Biochemist: The target is an isochorismatase family protein from the Bacillus cereus group, possibly just one domain of it: MKKALLVIDVQAGMYTAGMPVHNGEKFLEILQELIGECRSNDIPVIYVKHNGPKDHPLEKGTEGWKVHEAIAPQKGDRIVEKTTPDSFHKTNLNEVLQEKGIEHVIIGSGAK

The starting binder is a nanobody: QVQLQESGGGLVQAGGSLRLSCTTSGLTDDDYFISWFRQAPGEEREFVGAILWSVRFTDYADSVKGRFTISRDNAKNTFYLQMNSLKTEDTAVYYCAAARNVMYYEPDYVDYWGQGTQVTVSS

Predicted complex (target, then binder):
Amino acid sequence: MKKALLVIDVQAGMYTAGMPVHNGEKFLEILQELIGECRSNDIPVIYVKHNGPKDHPLEKGTEGWKVHEAIAPQKGDRIVEKTTPDSFHKTNLNEVLQEKGIEHVIIGSGAK
Amino acid sequence: QVQLQESGGGLVQAGGSLRLSCTTSGLTDDDYFISWFRQAPGEEREFVGAILWSVRFTDYADSVKGRFTISRDNAKNTFYLQMNSLKTEDTAVYYCAAARNVMYYEPDYVDYWGQGTQVTVSS
């Protein structure tokens, strides 16, 4: 049964001073370890980045928009961009999952 | 219908051992972090430990590291919490939990809860 790890909205702009990310350091440590375990088990890691509008902490093209450096994508990892909270809405995520034969996902997101 | 059922709680002397079971139904164990939490009277639920079996990932609270171990039976429907070197401060209701999110250690991210089983450690 093929699995993937989805890393959702783990972007620098969510981890700057004054942002309300509870236990962000622990979340990043666990996610970093889990990514390593997934790669060692040939489980693909797929990143979902939120493209925020002008003046949003995740405004596309800014430093805040980048995936957090602690869990940066590696060459060959798929990246899916979105503009809504729903990672499937008007994105190619479903196509990426189907292309890789993914039947189940593990969720790596700090947001509820 | 997803169900988690704990069993194996009871009274044990300090220094002793106890094994709790969590029987799962209605979910694929490989897709969820299986976690244990505990709650003493007047306290919030406290993370104890978690396992994601498919990649052999485990995590334990500092207060139980080296004393508690999470494992799974080969039938893939039961997870265990082996508790050794028990202390009176381990007295609590223990809950099995399932979460799909990496935030498995936060109660608000838990998708499913068991009913709880009482563990009482006497001095």

Where does it sit?

Structural biologist: Its CDR3 runs along the target strand from His104 to Ser109, reaching the Gly110 to Lys112 tail and the helix bearing Phe27 and Ile30. CDR2 lies further along that helix, and CDR1 near target His104. Numbering is sequential along each chain, with no antibody scheme. All structures and binding effects here are model predictions, and experiments might show otherwise.

Biochemist: What should V102A with Y109W, both in CDR3, do to binding?

Structural biologist: Probably strengthen it, and this becomes the parent sequence. Alanine gives up valine's packing on target Phe27, Ile30, Leu31 and Gly108 but retains the backbone hydrogen bond to Ile107. Tryptophan covers the target's tail as tyrosine did, minus a hydrogen bond to Gly110. Its broader ring may suit that surface, but the contacts alone don't explain the gain.

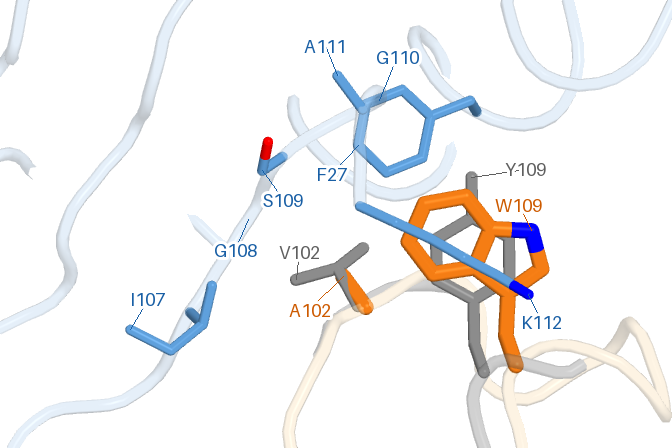
V102A and Y109W near target Phe27, Ile107 and Lys112, with old side chains gray, new ones orange and target residues blue. Here and below, any dashes link polar atoms that lie close in one sampled model; the text follows the consensus of the predictions, so the two can differ.

Biochemist: Do N101G and Y105W weaken the interaction?

Structural biologist: Yes, in the prediction, so the parent sequence stays. Tryptophan adds target Phe27 to tyrosine's contacts with Lys26 and Ile30. Glycine, though, loses asparagine's hydrogen bond to the backbone of target Ser109 and most of its packing, which may outweigh that.

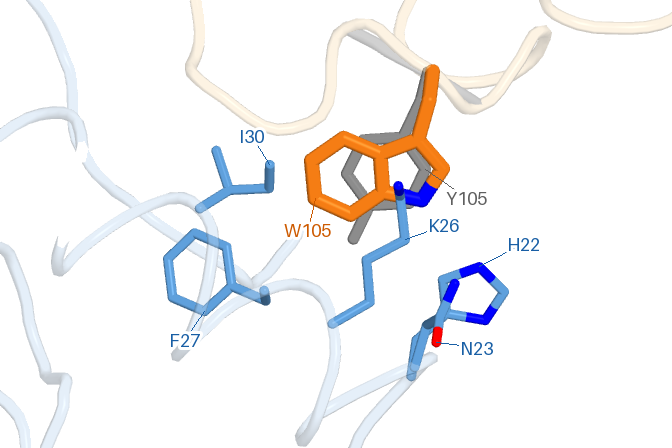
Y105W beside target Lys26, Phe27 and Ile30.

Biochemist: Do V55I, N101V and Y104S push affinity up or down?

Structural biologist: Far down, as modelled. In CDR2, isoleucine only grazes target Glu37 and Cys38, where valine rested. Val101 still meets target Ile107 but cannot hydrogen bond to Ser109 through its side chain, and the small Ser104 loses tyrosine's hold on target Ile30. Any of these could contribute.

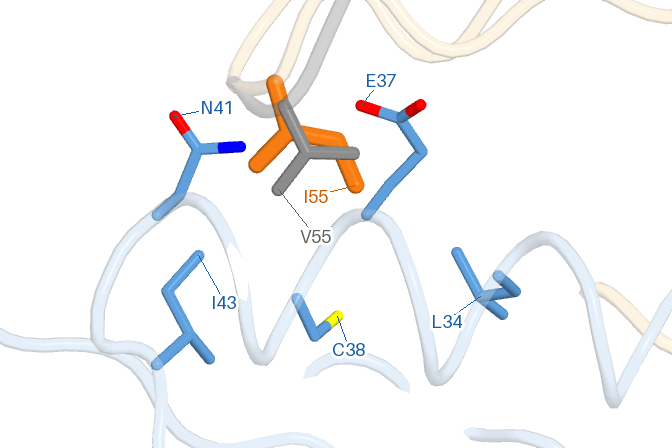
V55I near target Glu37, Cys38 and Ile43.

Biochemist: What do you expect from D31V and Y105M?

Structural biologist: Probably stronger binding, and both join the parent sequence. In CDR1, aspartate's salt bridge to target Lys3 and hydrogen bond to His104 give way to valine lying against Lys3 and Val105. Met105 trades target Lys26 for Phe27 while staying on Ile30. Both offer nonpolar surface to nonpolar neighbours, a plausible benefit, though I can't separate their effects.

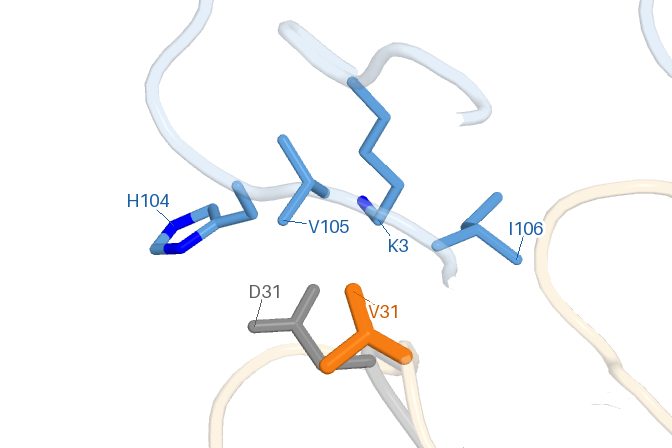
D31V beside target Lys3, His104 and Val105.

Biochemist: Is the interaction weakened by D30I, E106D and D108T?

Structural biologist: No, it is predicted to tighten, and all three carry forward. Binder Ile30 settles against target His104, whereas aspartate only brushed Lys3. The shorter Asp106 hydrogen bonds to target His22 as well as glutamate's partner, Asn23. Thr108 preserves a backbone hydrogen bond to target Lys112. The new contacts may jointly account for it.

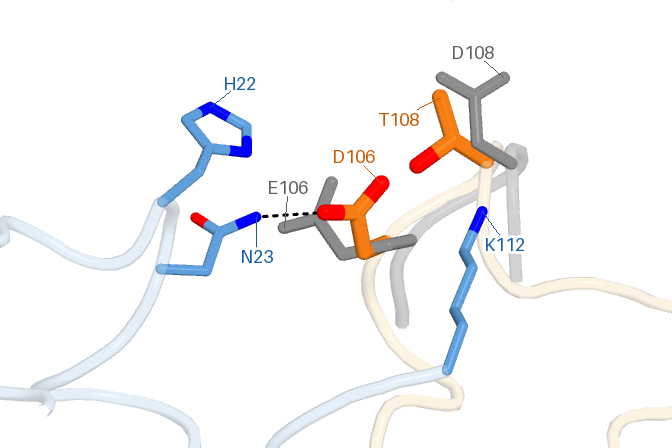
E106D and D108T with target His22, Asn23 and Lys112.

Biochemist: Which way does affinity go with S54Y, A102W and D106H?

Structural biologist: Sharply down in the model, which finds no reliable binding arrangement. In the parent sequence, Ser54 touches target Lys3, Ala102 pairs with Ile107, and Asp106 bonds to His22 and Asn23. Each replacement is bulkier, and tryptophan might not fit between the target's strand and helix, but that is inference.

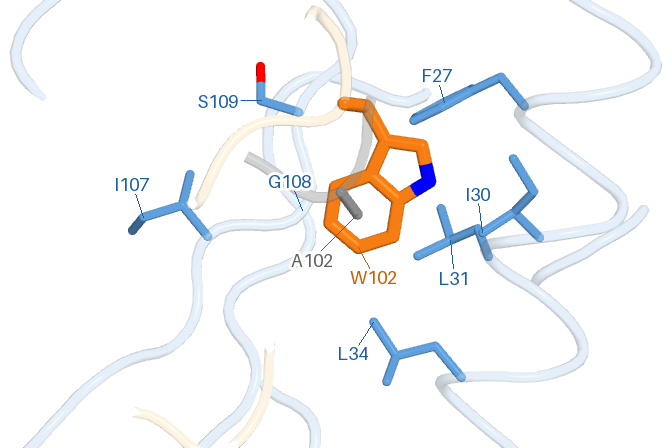
A102W amid target Phe27, Ile30, Leu31 and Ile107.

Biochemist: How should R100P with Y104D affect binding?

Structural biologist: Probably weaken it greatly, with no convincing complex predicted. Arg100 hydrogen bonds to the backbone of target Val105 and lies on Ile107. Proline lacks that reach and constrains the loop, while aspartate would bring charge where tyrosine covers the target's nonpolar Ile30.

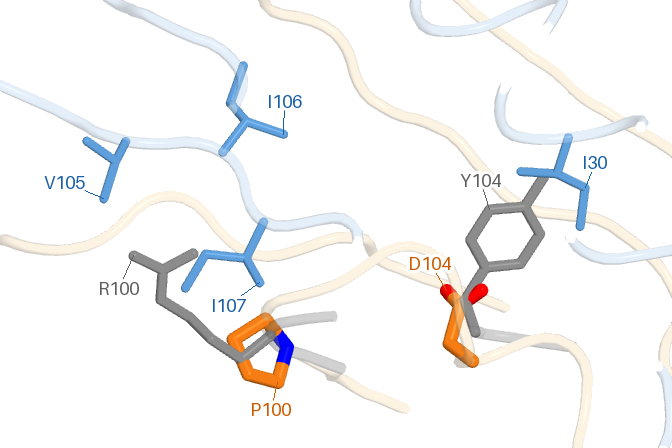
R100P and Y104D, laid onto the parent sequence's pose, near target Ile30, Val105 and Ile107.

Biochemist: Do S54G, T108Q and W109Y loosen the interaction?

Structural biologist: Yes, the computed interaction is weaker. Glycine hardly reaches target Lys3, which serine touched, and tyrosine meets Lys112 but not tryptophan's other partner, Ala111. Gln108 keeps the backbone bond to target Lys112, so reduced packing is the likelier cause.

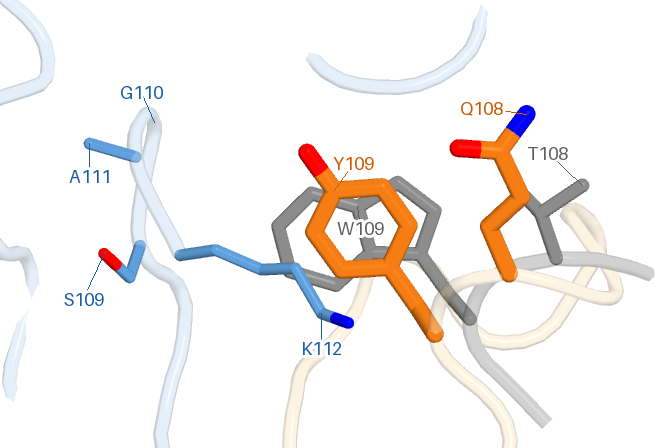
W109Y and T108Q along target Ser109 to Lys112.

Biochemist: Up or down for N101I with M103K?

Structural biologist: Predicted affinity falls steeply, and no placement is trustworthy. Isoleucine cannot supply asparagine's side-chain hydrogen bond to target Ser109. Lysine would set a charge beside target Phe27, whose ring presumably prefers the nonpolar methionine.

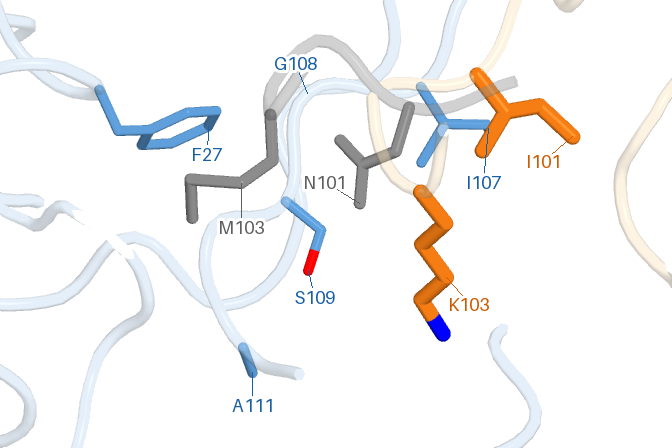
N101I and M103K near target Phe27, Ile107 and Ser109.

Biochemist: What would M103F and W109Y do?

Structural biologist: Probably weaken binding a great deal. Phenylalanine keeps methionine's contact with target Phe27 and adds Asn23, but the binder shifts, and its Asp106 loses the hydrogen bonds to His22 and Asn23. Tyr109 again misses target Ala111. A rigid ring may fit less readily at binder position 103 than a flexible chain.

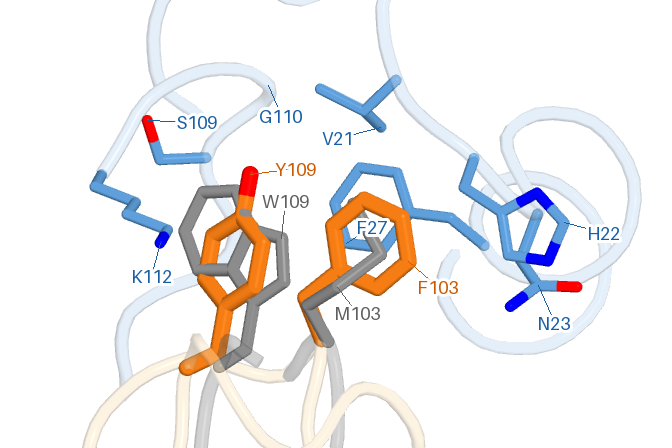
M103F and W109Y near target Asn23, Phe27 and Lys112.

Biochemist: Does N101S with T108E weaken the interaction?

Structural biologist: Yes, heavily, according to the model. Serine is polar but apparently too short to reproduce asparagine's bond to target Ser109. Glutamate might seem a natural partner for target Lys112, yet it scarcely touches it, and the backbone bond threonine made is gone.

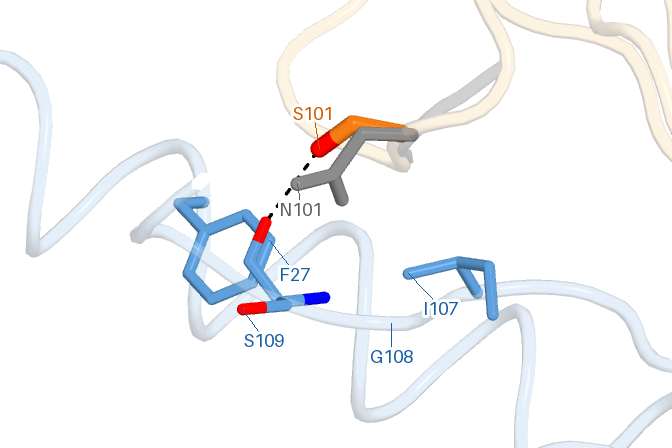
N101S beside target Ile107, Gly108 and Ser109.

Biochemist: Do T108R and W109P raise or lower affinity?

Structural biologist: They lower it greatly in the prediction. Arginine only skims target His22 and Lys112, losing threonine's backbone bond and possibly meeting repulsion from the lysine. Proline makes no lasting contact where tryptophan covered Ala111 and Lys112, so the binder largely lets go of the target's tail.

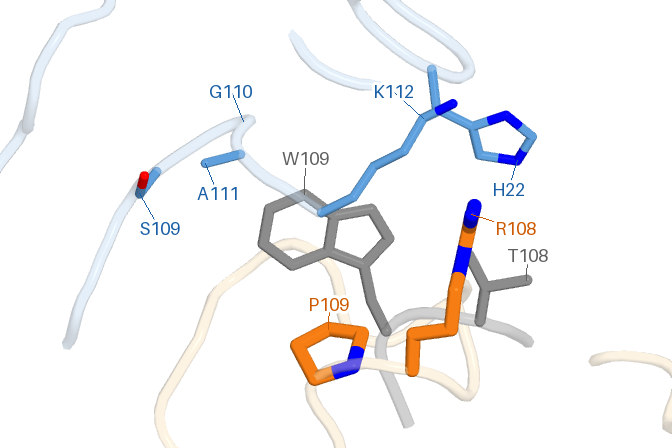
W109P and T108R near target His22, Ala111 and Lys112.

Biochemist: What effect do you expect from I30Y and L52I?

Structural biologist: Probably weaker binding. Ile52 touches target Ile106 just as leucine did. Tyr30 leaves target His104 for Val105 and Ile107, and although CDR1 gains backbone hydrogen bonds, binder Arg100 loses its hold on those same two residues. The ring may be competing with the arginine.

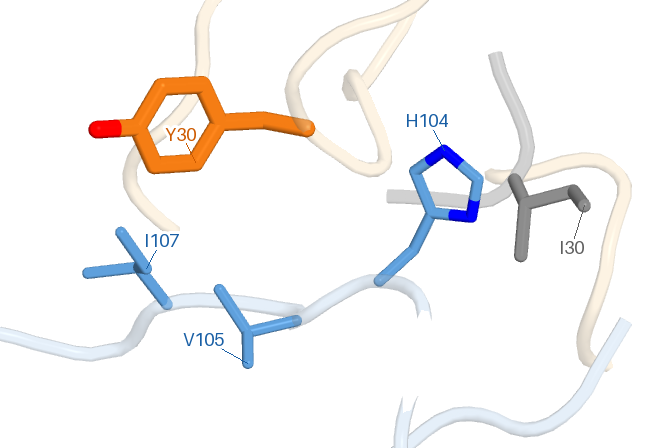
I30Y near target His104, Val105 and Ile107, with the old binder laid onto the new pose.

Biochemist: Do I30Q, N101M and Y104V weaken the interaction?

Structural biologist: Yes, severely, and the model cannot place the binder with confidence. Glutamine makes the contact with target His104 more polar, methionine lacks the amide that bonds to Ser109, and valine offers target Ile30 less surface than tyrosine. I can't say which matters most.

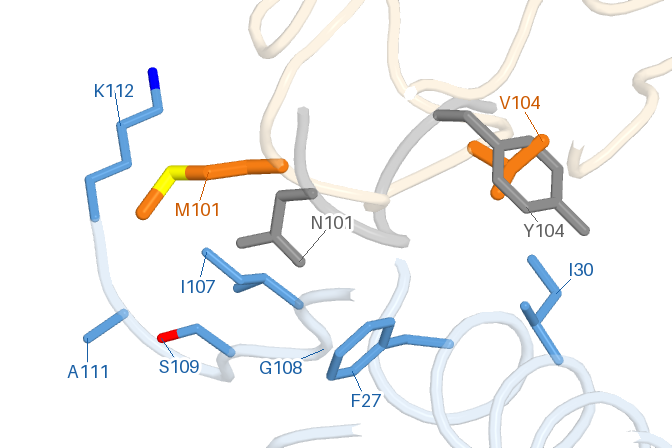
N101M and Y104V, laid onto the parent sequence's pose, near target Ile30, Ile107 and Ser109.

Biochemist: Which direction for R56N with D106Y?

Structural biologist: Down, as computed. In CDR2, the shorter asparagine loses arginine's hydrogen bond to target Asn41 and only brushes Glu37. Tyr106 leans on target Asn23 and bonds to its backbone, but gives up aspartate's link to His22. Both changes may loosen polar anchors at the site's edges.

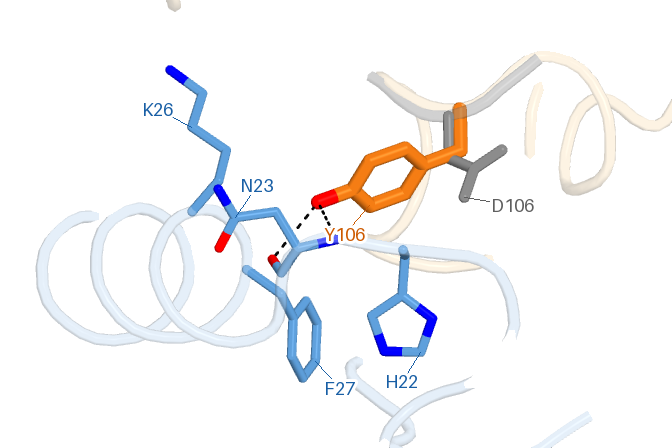
D106Y beside target His22 and Asn23.

Biochemist: What should S54N, V55P and Y104K do to binding?

Structural biologist: Probably weaken it drastically, since no dependable complex emerges. In the parent sequence, these positions touch target Lys3, Ile43 and Ile30, respectively. Asparagine adds bulk, proline could distort CDR2, and lysine brings charge to a nonpolar patch, though these remain guesses.

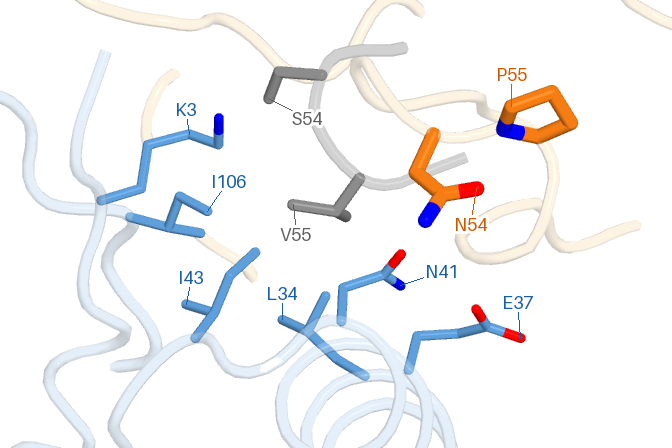
V55P and S54N, laid onto the parent sequence's pose, near target Lys3, Glu37 and Ile43.

Biochemist: Is the interaction any weaker with N101Y and Y104I?

Structural biologist: Yes, far weaker in the prediction. Tyr101 lies on target Ile107 without asparagine's bond to Ser109, and CDR1 loses an isoleucine contact with target His104. Binder Ile104 still reaches target Ile30, as tyrosine did, so preserving that contact is not enough here.

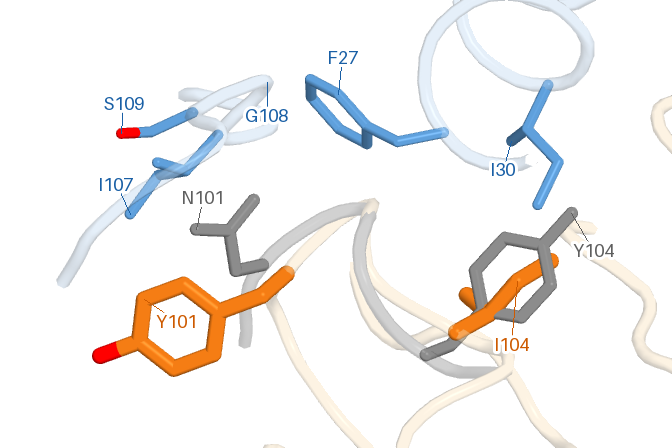
N101Y and Y104I near target Ile30, Ile107 and Ser109.

Biochemist: Do S54I and R56L move affinity up or down?

Structural biologist: A long way down, as modelled. Isoleucine adds target Ile106 to serine's contact with Lys3, but leucine cannot replace arginine's hydrogen bond to Asn41, and binder Val55 comes off Ile43. This rim of the target may need a long polar side chain more than extra hydrophobic bulk.

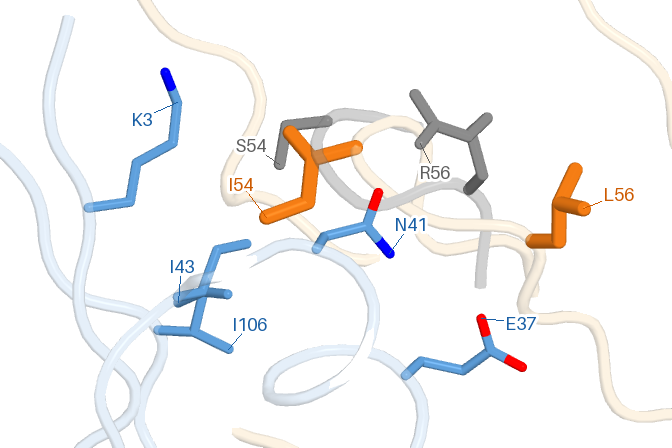
S54I and R56L near target Lys3, Asn41 and Ile106.

Biochemist: What do you expect of I30P with D106V?

Structural biologist: Probably much weaker binding, with no credible docking arrangement. Proline could reshape CDR1 where isoleucine rests on target His104, and valine has no polar group to take over aspartate's bonds to His22 and Asn23.

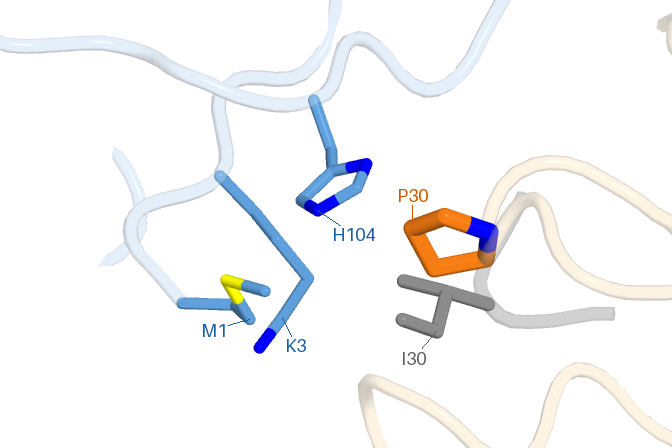
I30P, laid onto the parent sequence's pose, near target Met1, Lys3 and His104.

Biochemist: Which design comes out best overall?

Structural biologist: The parent sequence from the fifth trial, carrying D30I, D31V, V102A, Y105M, E106D, D108T and Y109W. It is predicted to bind far better than the starting nanobody, with a confidently modelled interface: QVQLQESGGGLVQAGGSLRLSCTTSGLTDIVYFISWFRQAPGEEREFVGAILWSVRFTDYADSVKGRFTISRDNAKNTFYLQMNSLKTEDTAVYYCAAARNAMYMDPTWVDYWGQGTQVTVSS

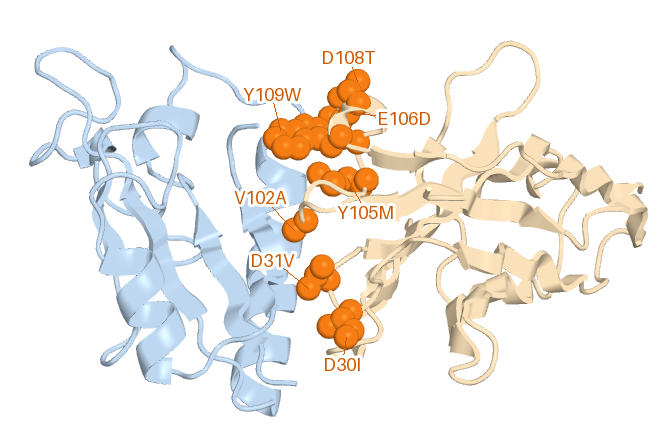
The whole final complex, target pale blue and binder pale orange, with side chains that differ from the start as orange spheres.

Biochemist: So what does this target want from a binder?

Structural biologist: The predictions favor a CDR3 that hydrogen bonds to the exposed backbone of the target's strand: binder Arg100 to Val105, Asn101 to Ser109, and a small Ala102 pairing with Ile107. Beside that, they favor binder Met103, Tyr104 and Met105 covering target Phe27 and Ile30, and branched nonpolar residues at binder positions 30 and 31 against target His104. At the edges, they favor binder Asp106 bonding to His22 and Asn23, Arg56 reaching Asn41, and an uncharged Thr108 with a broad Trp109 on the target's tail.

Mutations always come in groups here, so each preference is an inference. Still, every trial replacing binder Ser54, Asn101 or Tyr104 fares worse in the predictions. They also argue against prolines in the contact loops, charges facing the nonpolar helix patch, and large rings at binder positions 102 and 103.